# Shaping a minibinder against SsgA

The starting design is a 93-residue helical minibinder that lies across two neighboring surfaces of SsgA, a sporulation protein from Streptomycetaceae.

Target sequence: MRGPLDRREKAEPRTAAAELTLRHILSARVSTPVPTRIGYRTDDPFAVSVEFRPPGEVPVLWVFSRELLASGLHRAVGRGDVRIWPTGKDGSATVCLAFESPAGRALFEADAVPLRIWLARTFRLVPPGSEPSHISWDAAIAALLAGGADASE

Starting binder sequence: SKIKEKFEKLLSLVGNDTEVERFFIYLENMDSDDIDKMIKRTEKEIEIAEKKLKELEEEEKNKKHTEKDAKRRERIKKILTVLKLILEILKSQ

Structure prediction before any mutation:
């Protein structure tokens, strides 16, 4: 039943992903839709990923704290290069995300409801407080030591 | 400030922003017991890598070494440099 190499000896991580259209805020009057994939993996239980896929451009990936995103749905929060705050009608219909890089600051807006639904899926997969039981330190060290070689091959 | 400097050095050695950010997130969210486990695991990896490096150096004394052997040695030295920096970061918590 098991295939060659027996890759199934270790369990595959469970995931929760969603495809959204965010709005890249260019000015007070100008925004453009950006196809975006948000993701969560149970073997990386403290983090979420947001991948912006603007048409005709190289995708941009951000990885940051799940708790920061969850908090940002309710109040202005920030850590490092990532700021998140609720906005829009009734003060919470949308969520603003700001990312800072050497190239400058990029500002995005997301509808709150689909983001909350997806976050709820992540909390069902890995409840708050249970995150450490999903981490393999051996795997985390191996990822750091690979130097990106596995991703390039 | 000193912790930020160590993370910047780690990034320059690893060359992967995503993996270094993930490590930073782990440190922010783990208690001292989990960090102690990480320290012990990292110390064991250092011991393994040091033993391997010593074995390679003894093999080179006793036979003609190749360009491939030199690359193996340099890779293990880089791994040791990264592991020792990781250990410094963990112990500063």
């Amino acid at each position: 039943m098991r295939g060659p190499l027996d890759r199934r000896e270790k369990a595959e991580p469970r995931t929760a992903a969603a495809e959204l259209t965010l709005r890249h805020i260019l000015s007070a009057r100008v925004s453009t839709p950006v196809p975006t994939r948000i993701g969560y993996r149970t073997d990386d239980p403290f983090a979420v990923s947001v991948e912006f896929r603007p048409p005709g451009e190289v995708p941009v990936l951000w990885v940051f704290s799940r708790e920061l995103l969850a908090s940002g749905l309710h109040r202005a929060v920030g850590r490092g290069d990532v700021r998140i705050w609720p906005t829009g009608k009734d003060g919470s219909a949308t969520v603003c995300l700001a990312f800072e890089s050497p190239a400058g600051r990029a500002l995005f807006e997301a509808d709150a409801v689909p983001l909350r639904i997806w976050l709820a899926r992540t909390f069902r997969l890995v409840p708050p407080g249970s995150e450490p039981s999903h981490i393999s330190w051996d795997a985390a060290i191996a990822a750091l030591l690979a130097g990106g070689a596995d991703a390039s091959e | 400030s000193k912790i930020k400097e160590k993370f910047e050095k780690l990034l320059s050695l690893v060359g992967n922003d995503t993996e270094v950010e993930r490590f930073f997130i782990y440190l922010e969210n783990m208690d001292s017991d989990d960090i102690d486990k990480m320290i012990k695991r990292t110390e064991k990896e250092i011991e393994i890598a040091e033993k391997k490096l010593k074995e390679l150096e003894e093999e080179e004394k006793n036979k003609k070494h190749t360009e491939k052997d030199a690359k193996r040695r340099e890779r293990i030295k880089k791994i040791l440099t990264v592991l020792k920096l990781i250990l410094e970061i963990l112990k500063s918590q």

The binder's second helix rests on the target's strand residues V63, F64 and R79 and loop residues D44 and F46. All four binder helices touch the target helix carrying W137, D138, L144 and L145. Every structure and binding outcome here comes from evaluating modelled interfaces, not from measurement.

Each variant is built on the running best and compared with it. Substitutions are always in the binder, and the partners they touch belong to the target.

## 1. V14T, R22K and E28L

V14 rests on the target's L144, while R22 and E28 form salt bridges with D44 and R79. How does the design fare with V14T, R22K and E28L?

Predicted affinity falls, and the model cannot place the binder reliably. A more polar side chain beside L144 or the missing charge opposite R79 may contribute, but their effects cannot be separated.

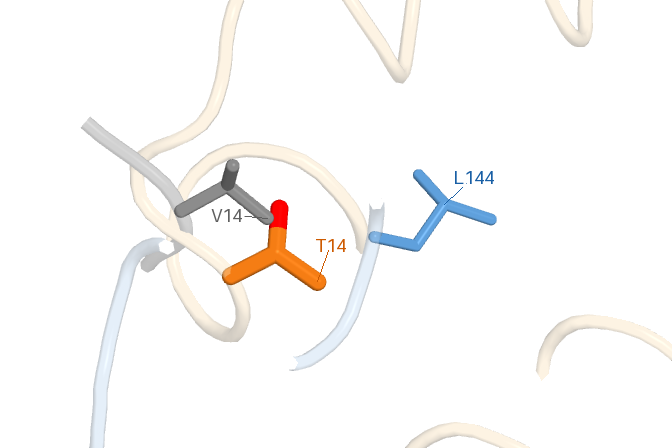
V14T beside the target's L144, with the old side chain gray, the new one orange and target residues blue. The close-ups each come from a single predicted structure, whose polar contacts are dashed; some don't hold up in repeat predictions, and the text doesn't count them.

## 2. R22K, F23I and D34L

R22 pairs with the target's D44, F23 lies against W137 and L144, and D34, in the third helix, grazes P132. What follows from R22K, F23I and D34L?

Predicted binding is about the same, so the running best stays. K22 keeps the salt bridge, I23 keeps both hydrophobic partners, and L34 settles against P132. Preserving charge at 22 and nonpolar character at 23 seems sufficient here.

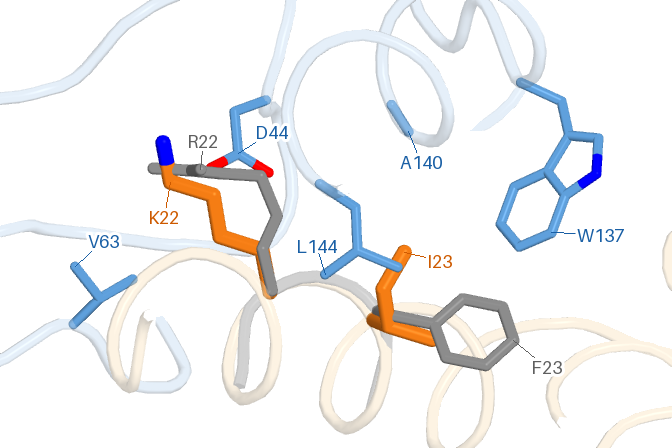
R22K and F23I among the target's D44, W137 and L144.

## 3. N16D, F23Y and T42D

Loop residue N16 has no consistent partner, F23 touches the target's W137 and L144, and T42 hydrogen-bonds to W137. What do N16D, F23Y and T42D do?

This variant is a poorer predicted binder, with no dependable pose. A hydroxyl in a hydrophobic patch could be costly, as could added negative charge near the helix bearing the target's D138.

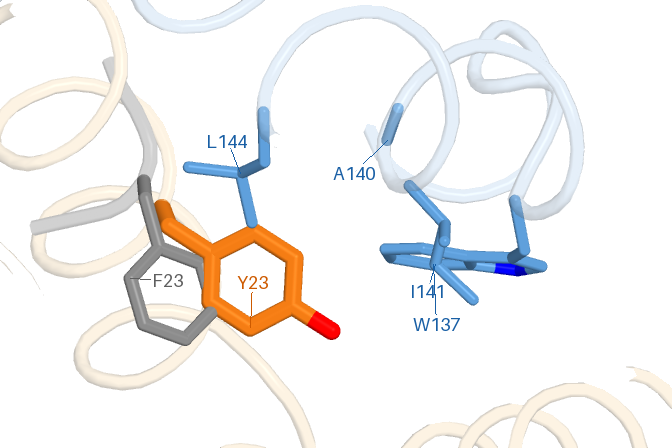
F23Y near the target's W137, A140, I141 and L144.

## 4. F23D and R41F

F23 contacts the target's W137 and L144. The binder's R41 lies on W137 and forms a salt bridge with D138. How do F23D and R41F affect the complex?

They are predicted to destabilize it, and the binder's position becomes uncertain. Burying aspartate among nonpolar side chains is a plausible cause, although phenylalanine also offers D138 no polar partner.

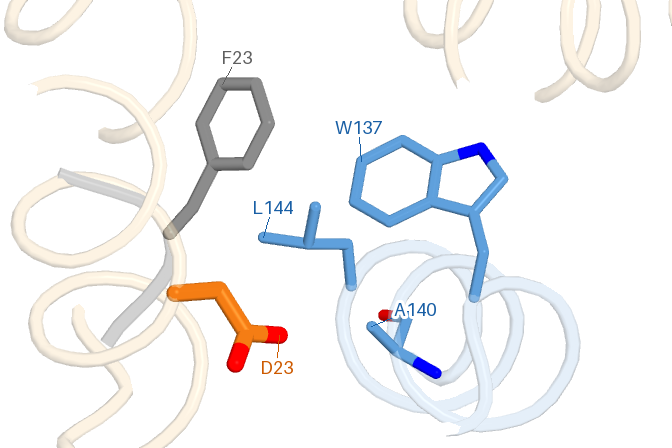
F23D, overlaid on the earlier design's pose, with the target's W137, A140 and L144.

## 5. V14T, E19K and E28S

V14 touches the target's L144, E19 touches A143, and E28 pairs with R79. Where do V14T, E19K and E28S leave the design?

It is less likely to bind, by the model, and no trustworthy placement emerges. As in variant 1, V14T accompanies a loss of charge at 28, so both remain suspects, alongside the charge reversal at 19.

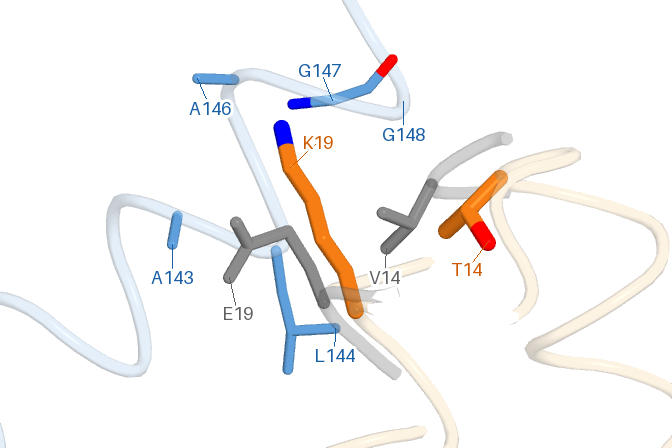
V14T and E19K near the target's A143, L144 and G147.

## 6. E28D, V82I and L83Q

E28 bridges to the target's R79, while V82 and L83, in the fourth helix, meet L145. What is the effect of E28D, V82I and L83Q?

Predicted affinity holds roughly steady, and the variant is not kept. I82 and Q83 both still touch L145, whereas the shorter D28 only brushes R79. The salt bridge itself therefore looks dispensable here, though a nearby negative charge may still help.

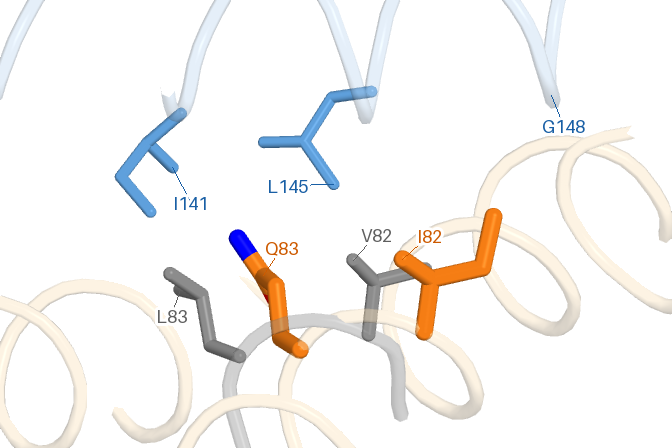
V82I and L83Q beside the target's I141, L145 and G148.

## 7. E19S, E28Q and M38E

E19 sits against the target's A143, E28 pairs with R79, and M38, in the third helix, covers W137. How does the model respond to E19S, E28Q and M38E?

The variant is predicted to bind worse and lacks a convincing pose. Glutamate may be a poor neighbor for the tryptophan ring, and position 28 again loses its charge.

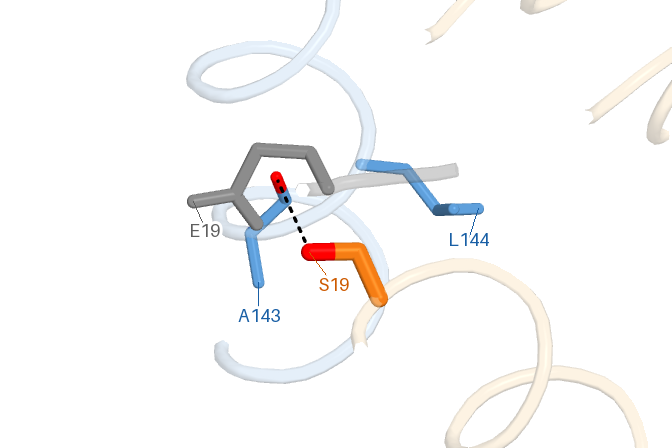
E19S next to the target's A143 and L144.

## 8. E21Y, R22K and N29I

Along the second helix, E21 skims the target's V63, R22 pairs with D44, and N29 leans on F46. What comes of E21Y, R22K and N29I?

The result is a poorer predicted binder whose placement is unresolved. Since variant 2 tolerates R22K, suspicion leans toward the bulky tyrosine or the branched isoleucine.

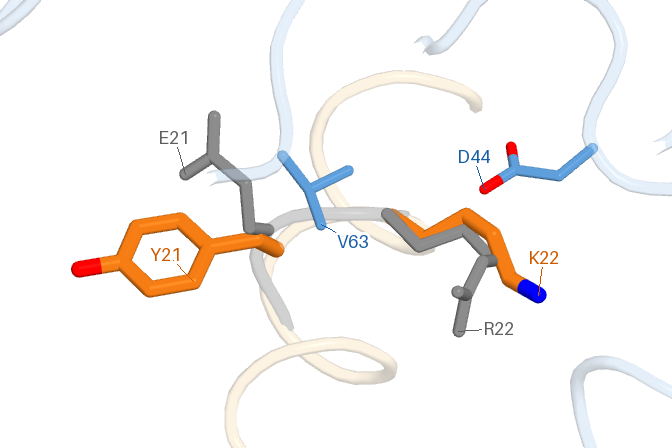
E21Y and R22K with the target's D44 and V63.

## 9. V82L

V82 lies against the target's L145. What does V82L do on its own?

Predicted binding is essentially unchanged, and the running best stands. L82 still touches L145, while small contacts shift elsewhere. With valine, isoleucine and leucine all accommodated, this position appears undemanding about the shape of its aliphatic side chain.

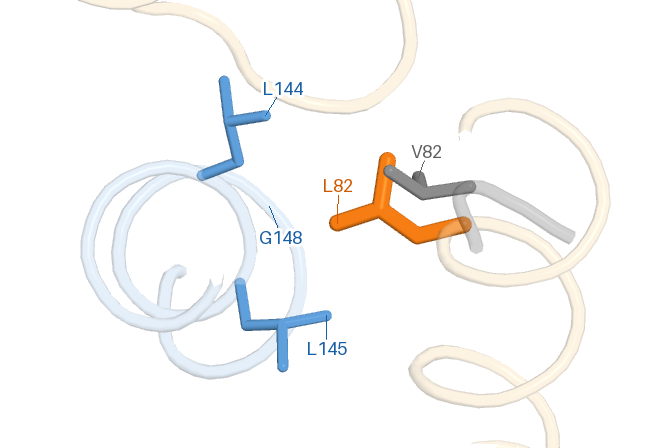
V82L beside the target's L144, L145 and G148.

## 10. I86R

I86, further along the fourth helix, contacts the target's L144. How does I86R fare?

It is predicted to destabilize the complex, and the model finds no reliable arrangement. Here a single substitution is responsible. A long, charged side chain probably fits badly against this nonpolar face of the target helix.

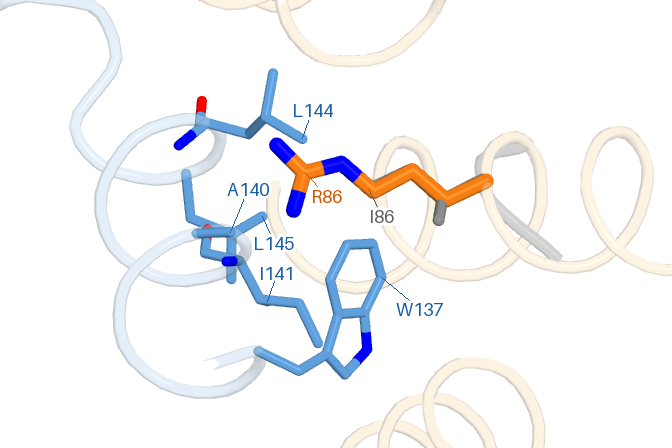
I86R, superimposed on the earlier design's pose, with the target's W137, I141, L144 and L145.

## 11. E21M, R22K and R41N

E21 lightly touches the target's V63, R22 pairs with D44, and the binder's R41 meets W137 and D138. What happens with E21M, R22K and R41N?

Predicted affinity falls, with no clear pose to inspect. Asparagine may be too short to reach the target helix, or replacing E21 may matter, as it might in variant 8.

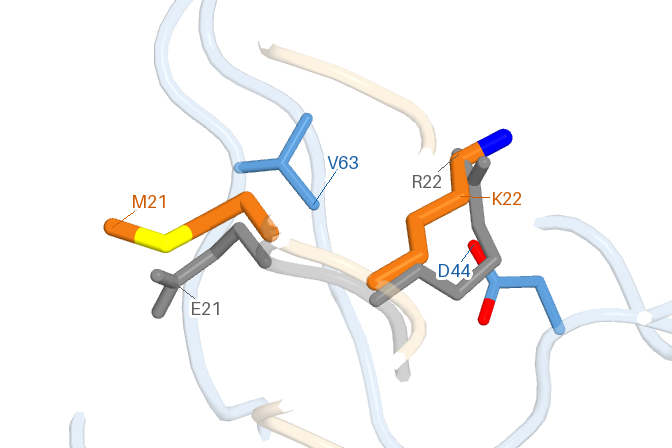
E21M and R22K near the target's D44 and V63.

## 12. I79T

I79, in the fourth helix, presses on the target's L145. What does I79T bring?

The variant is predicted to bind better and becomes the running best. The smaller T79 only grazes L145. Elsewhere, the binder's M30 gains contact with W137 and its R41 loses it, but those shifts also occur in the neutral variants 6 and 9. The contacts do not explain the gain.

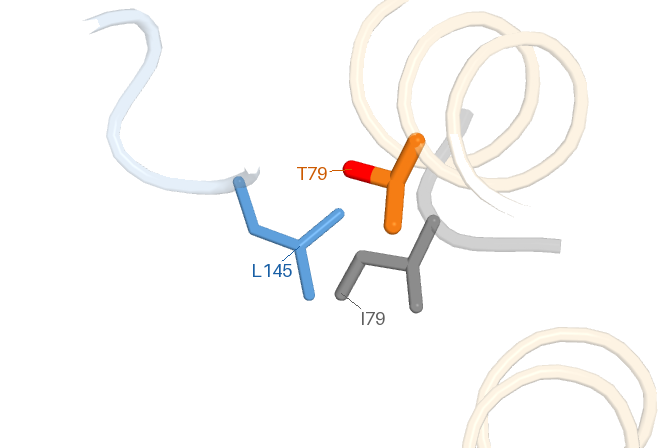
I79T beside the target's L145.

## 13. E21K, R22Q and I86L

E21 now lies near the target's similarly charged D81, R22 pairs with D44, and I86 touches L144. How do E21K, R22Q and I86L compare?

By the model, the variant is less likely to bind, and its pose is uncertain. Lysine could relieve repulsion from D81, but glutamine cannot form a salt bridge with D44, and leucine may fit differently against L144.

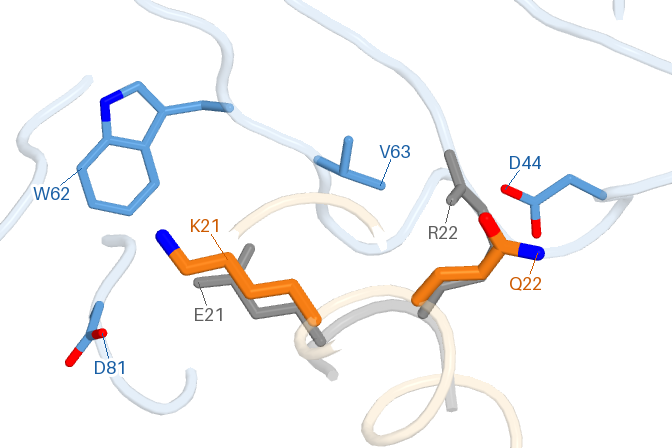
E21K and R22Q with the target's D44, V63 and D81.

## 14. I25V, Y26M and R41Q

I25 contacts the target's F46 and F64. Y26 hydrogen-bonds to D44 and touches F46, I135, W137 and A140, while the binder's R41 pairs with D138. What results from I25V, Y26M and R41Q?

This is a better predicted binder, and all three substitutions carry forward. V25 adds A47 and S65 to its partners. M26 keeps I135, W137 and A140 but gives up D44 and F46, and Q41 lies against D138 and I141. Slimmer side chains may let the binder sit closer, offsetting the lost hydrogen bond and salt bridge, though none can be credited individually.

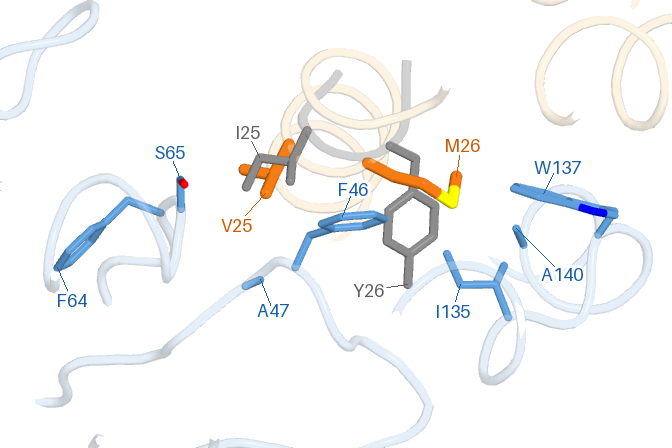
I25V and Y26M among the target's F46, F64, I135, W137 and A140.

## 15. R22Q, N29F and T42W

The binder's R22 pairs with the target's D44, close to the target's own R41. N29 touches F46, and T42 brushes I141. What do R22Q, N29F and T42W do together?

Predicted affinity falls sharply, leaving no credible pose. Two large rings may crowd the interface, and the positive charge facing D44 disappears, as in variant 13.

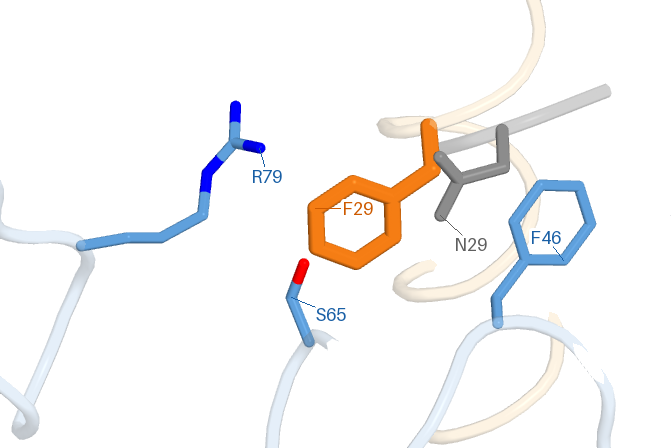
N29F near the target's F46, S65 and R79.

## 16. T18E and M38F

T18, early in the second helix, now touches the target's L61, and M38 lies on W137. What is the outcome of T18E and M38F?

The pair is predicted to stabilize the complex and joins the running best. E18 keeps L61, while F38 spans both W137 and I141. An aromatic ring plausibly covers this hydrophobic patch more fully, although T18E may share the credit.

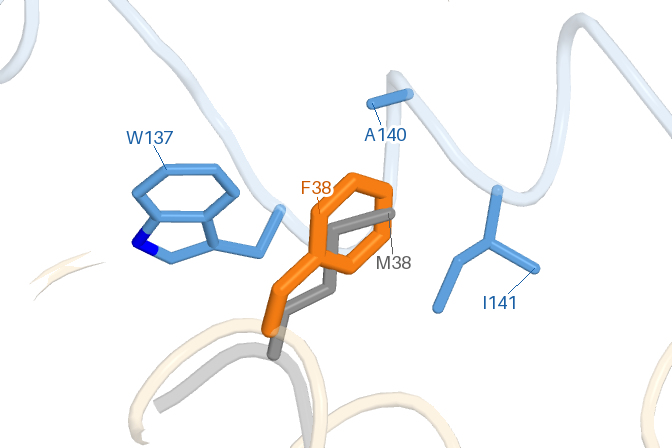
M38F against the target's W137, A140 and I141.

## 17. N29H, K78R and L83F

N29 rests on the target's F46, K78 has no regular partner, and L83 meets L145. How do N29H, K78R and L83F perform?

The variant is predicted to bind worse and is set aside. H29 keeps F46 and adds a hydrogen bond to S65, R78 skims L145 and G148, and F83 trades L145 for I141. Meanwhile, the binder's M30 and D34 lose touch with W137. Those losses may outweigh the additions.

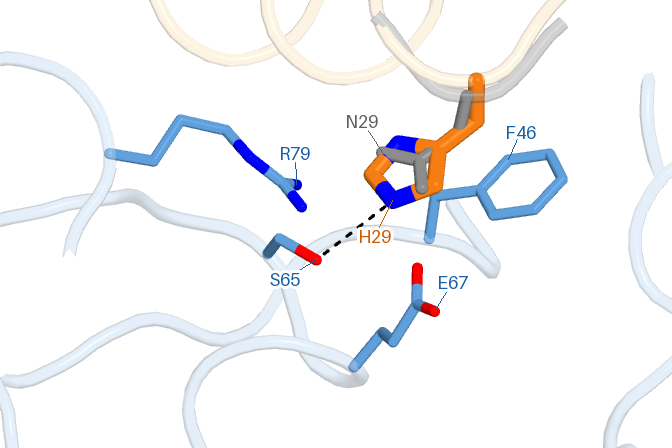
N29H with the target's F46, S65, E67 and R79.

## What SsgA wants from a binder

The best design is variant 16, carrying T18E, I25V, Y26M, M38F, R41Q and I79T. It is predicted to bind far better than the start, with a confidently modelled interface.

Final binder sequence: SKIKEKFEKLLSLVGNDEEVERFFVMLENMDSDDIDKFIKQTEKEIEIAEKKLKELEEEEKNKKHTEKDAKRRERIKKTLTVLKLILEILKSQ

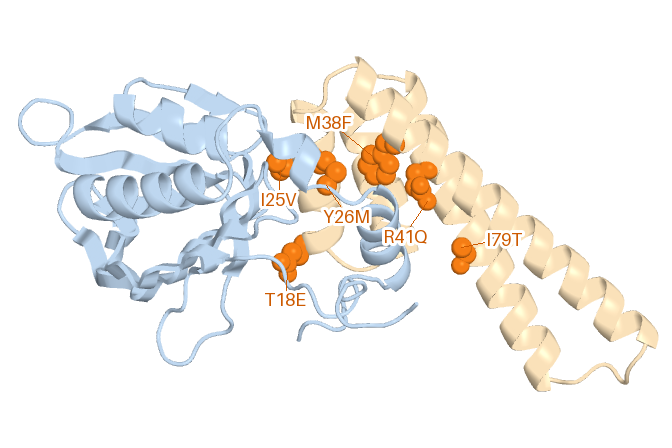
The final complex, with the target pale blue, the binder pale orange and side chains that differ from the start as orange spheres.

The predictions favor hydrophobic coverage of the target helix and the loop before it: binder F38 on W137 and I141, M26 on I135 and A140, F23 and I86 on L144, and an aliphatic residue at 82 on L145. Threonine is preferred to isoleucine at 79, and glutamine at 41 is compatible with D138 despite forming no salt bridge.

On the neighboring strands and loop, they favor a compact V25 against F46 and F64, a positive residue at 22 facing D44, and an acidic one at 28 near R79.

The clearest thing to avoid is arginine at 86. Polar groups at 14 and 23, charge at 38, and bulkier replacements at 29 also accompany poorer predicted binding, but only alongside other substitutions, so those cautions are less certain.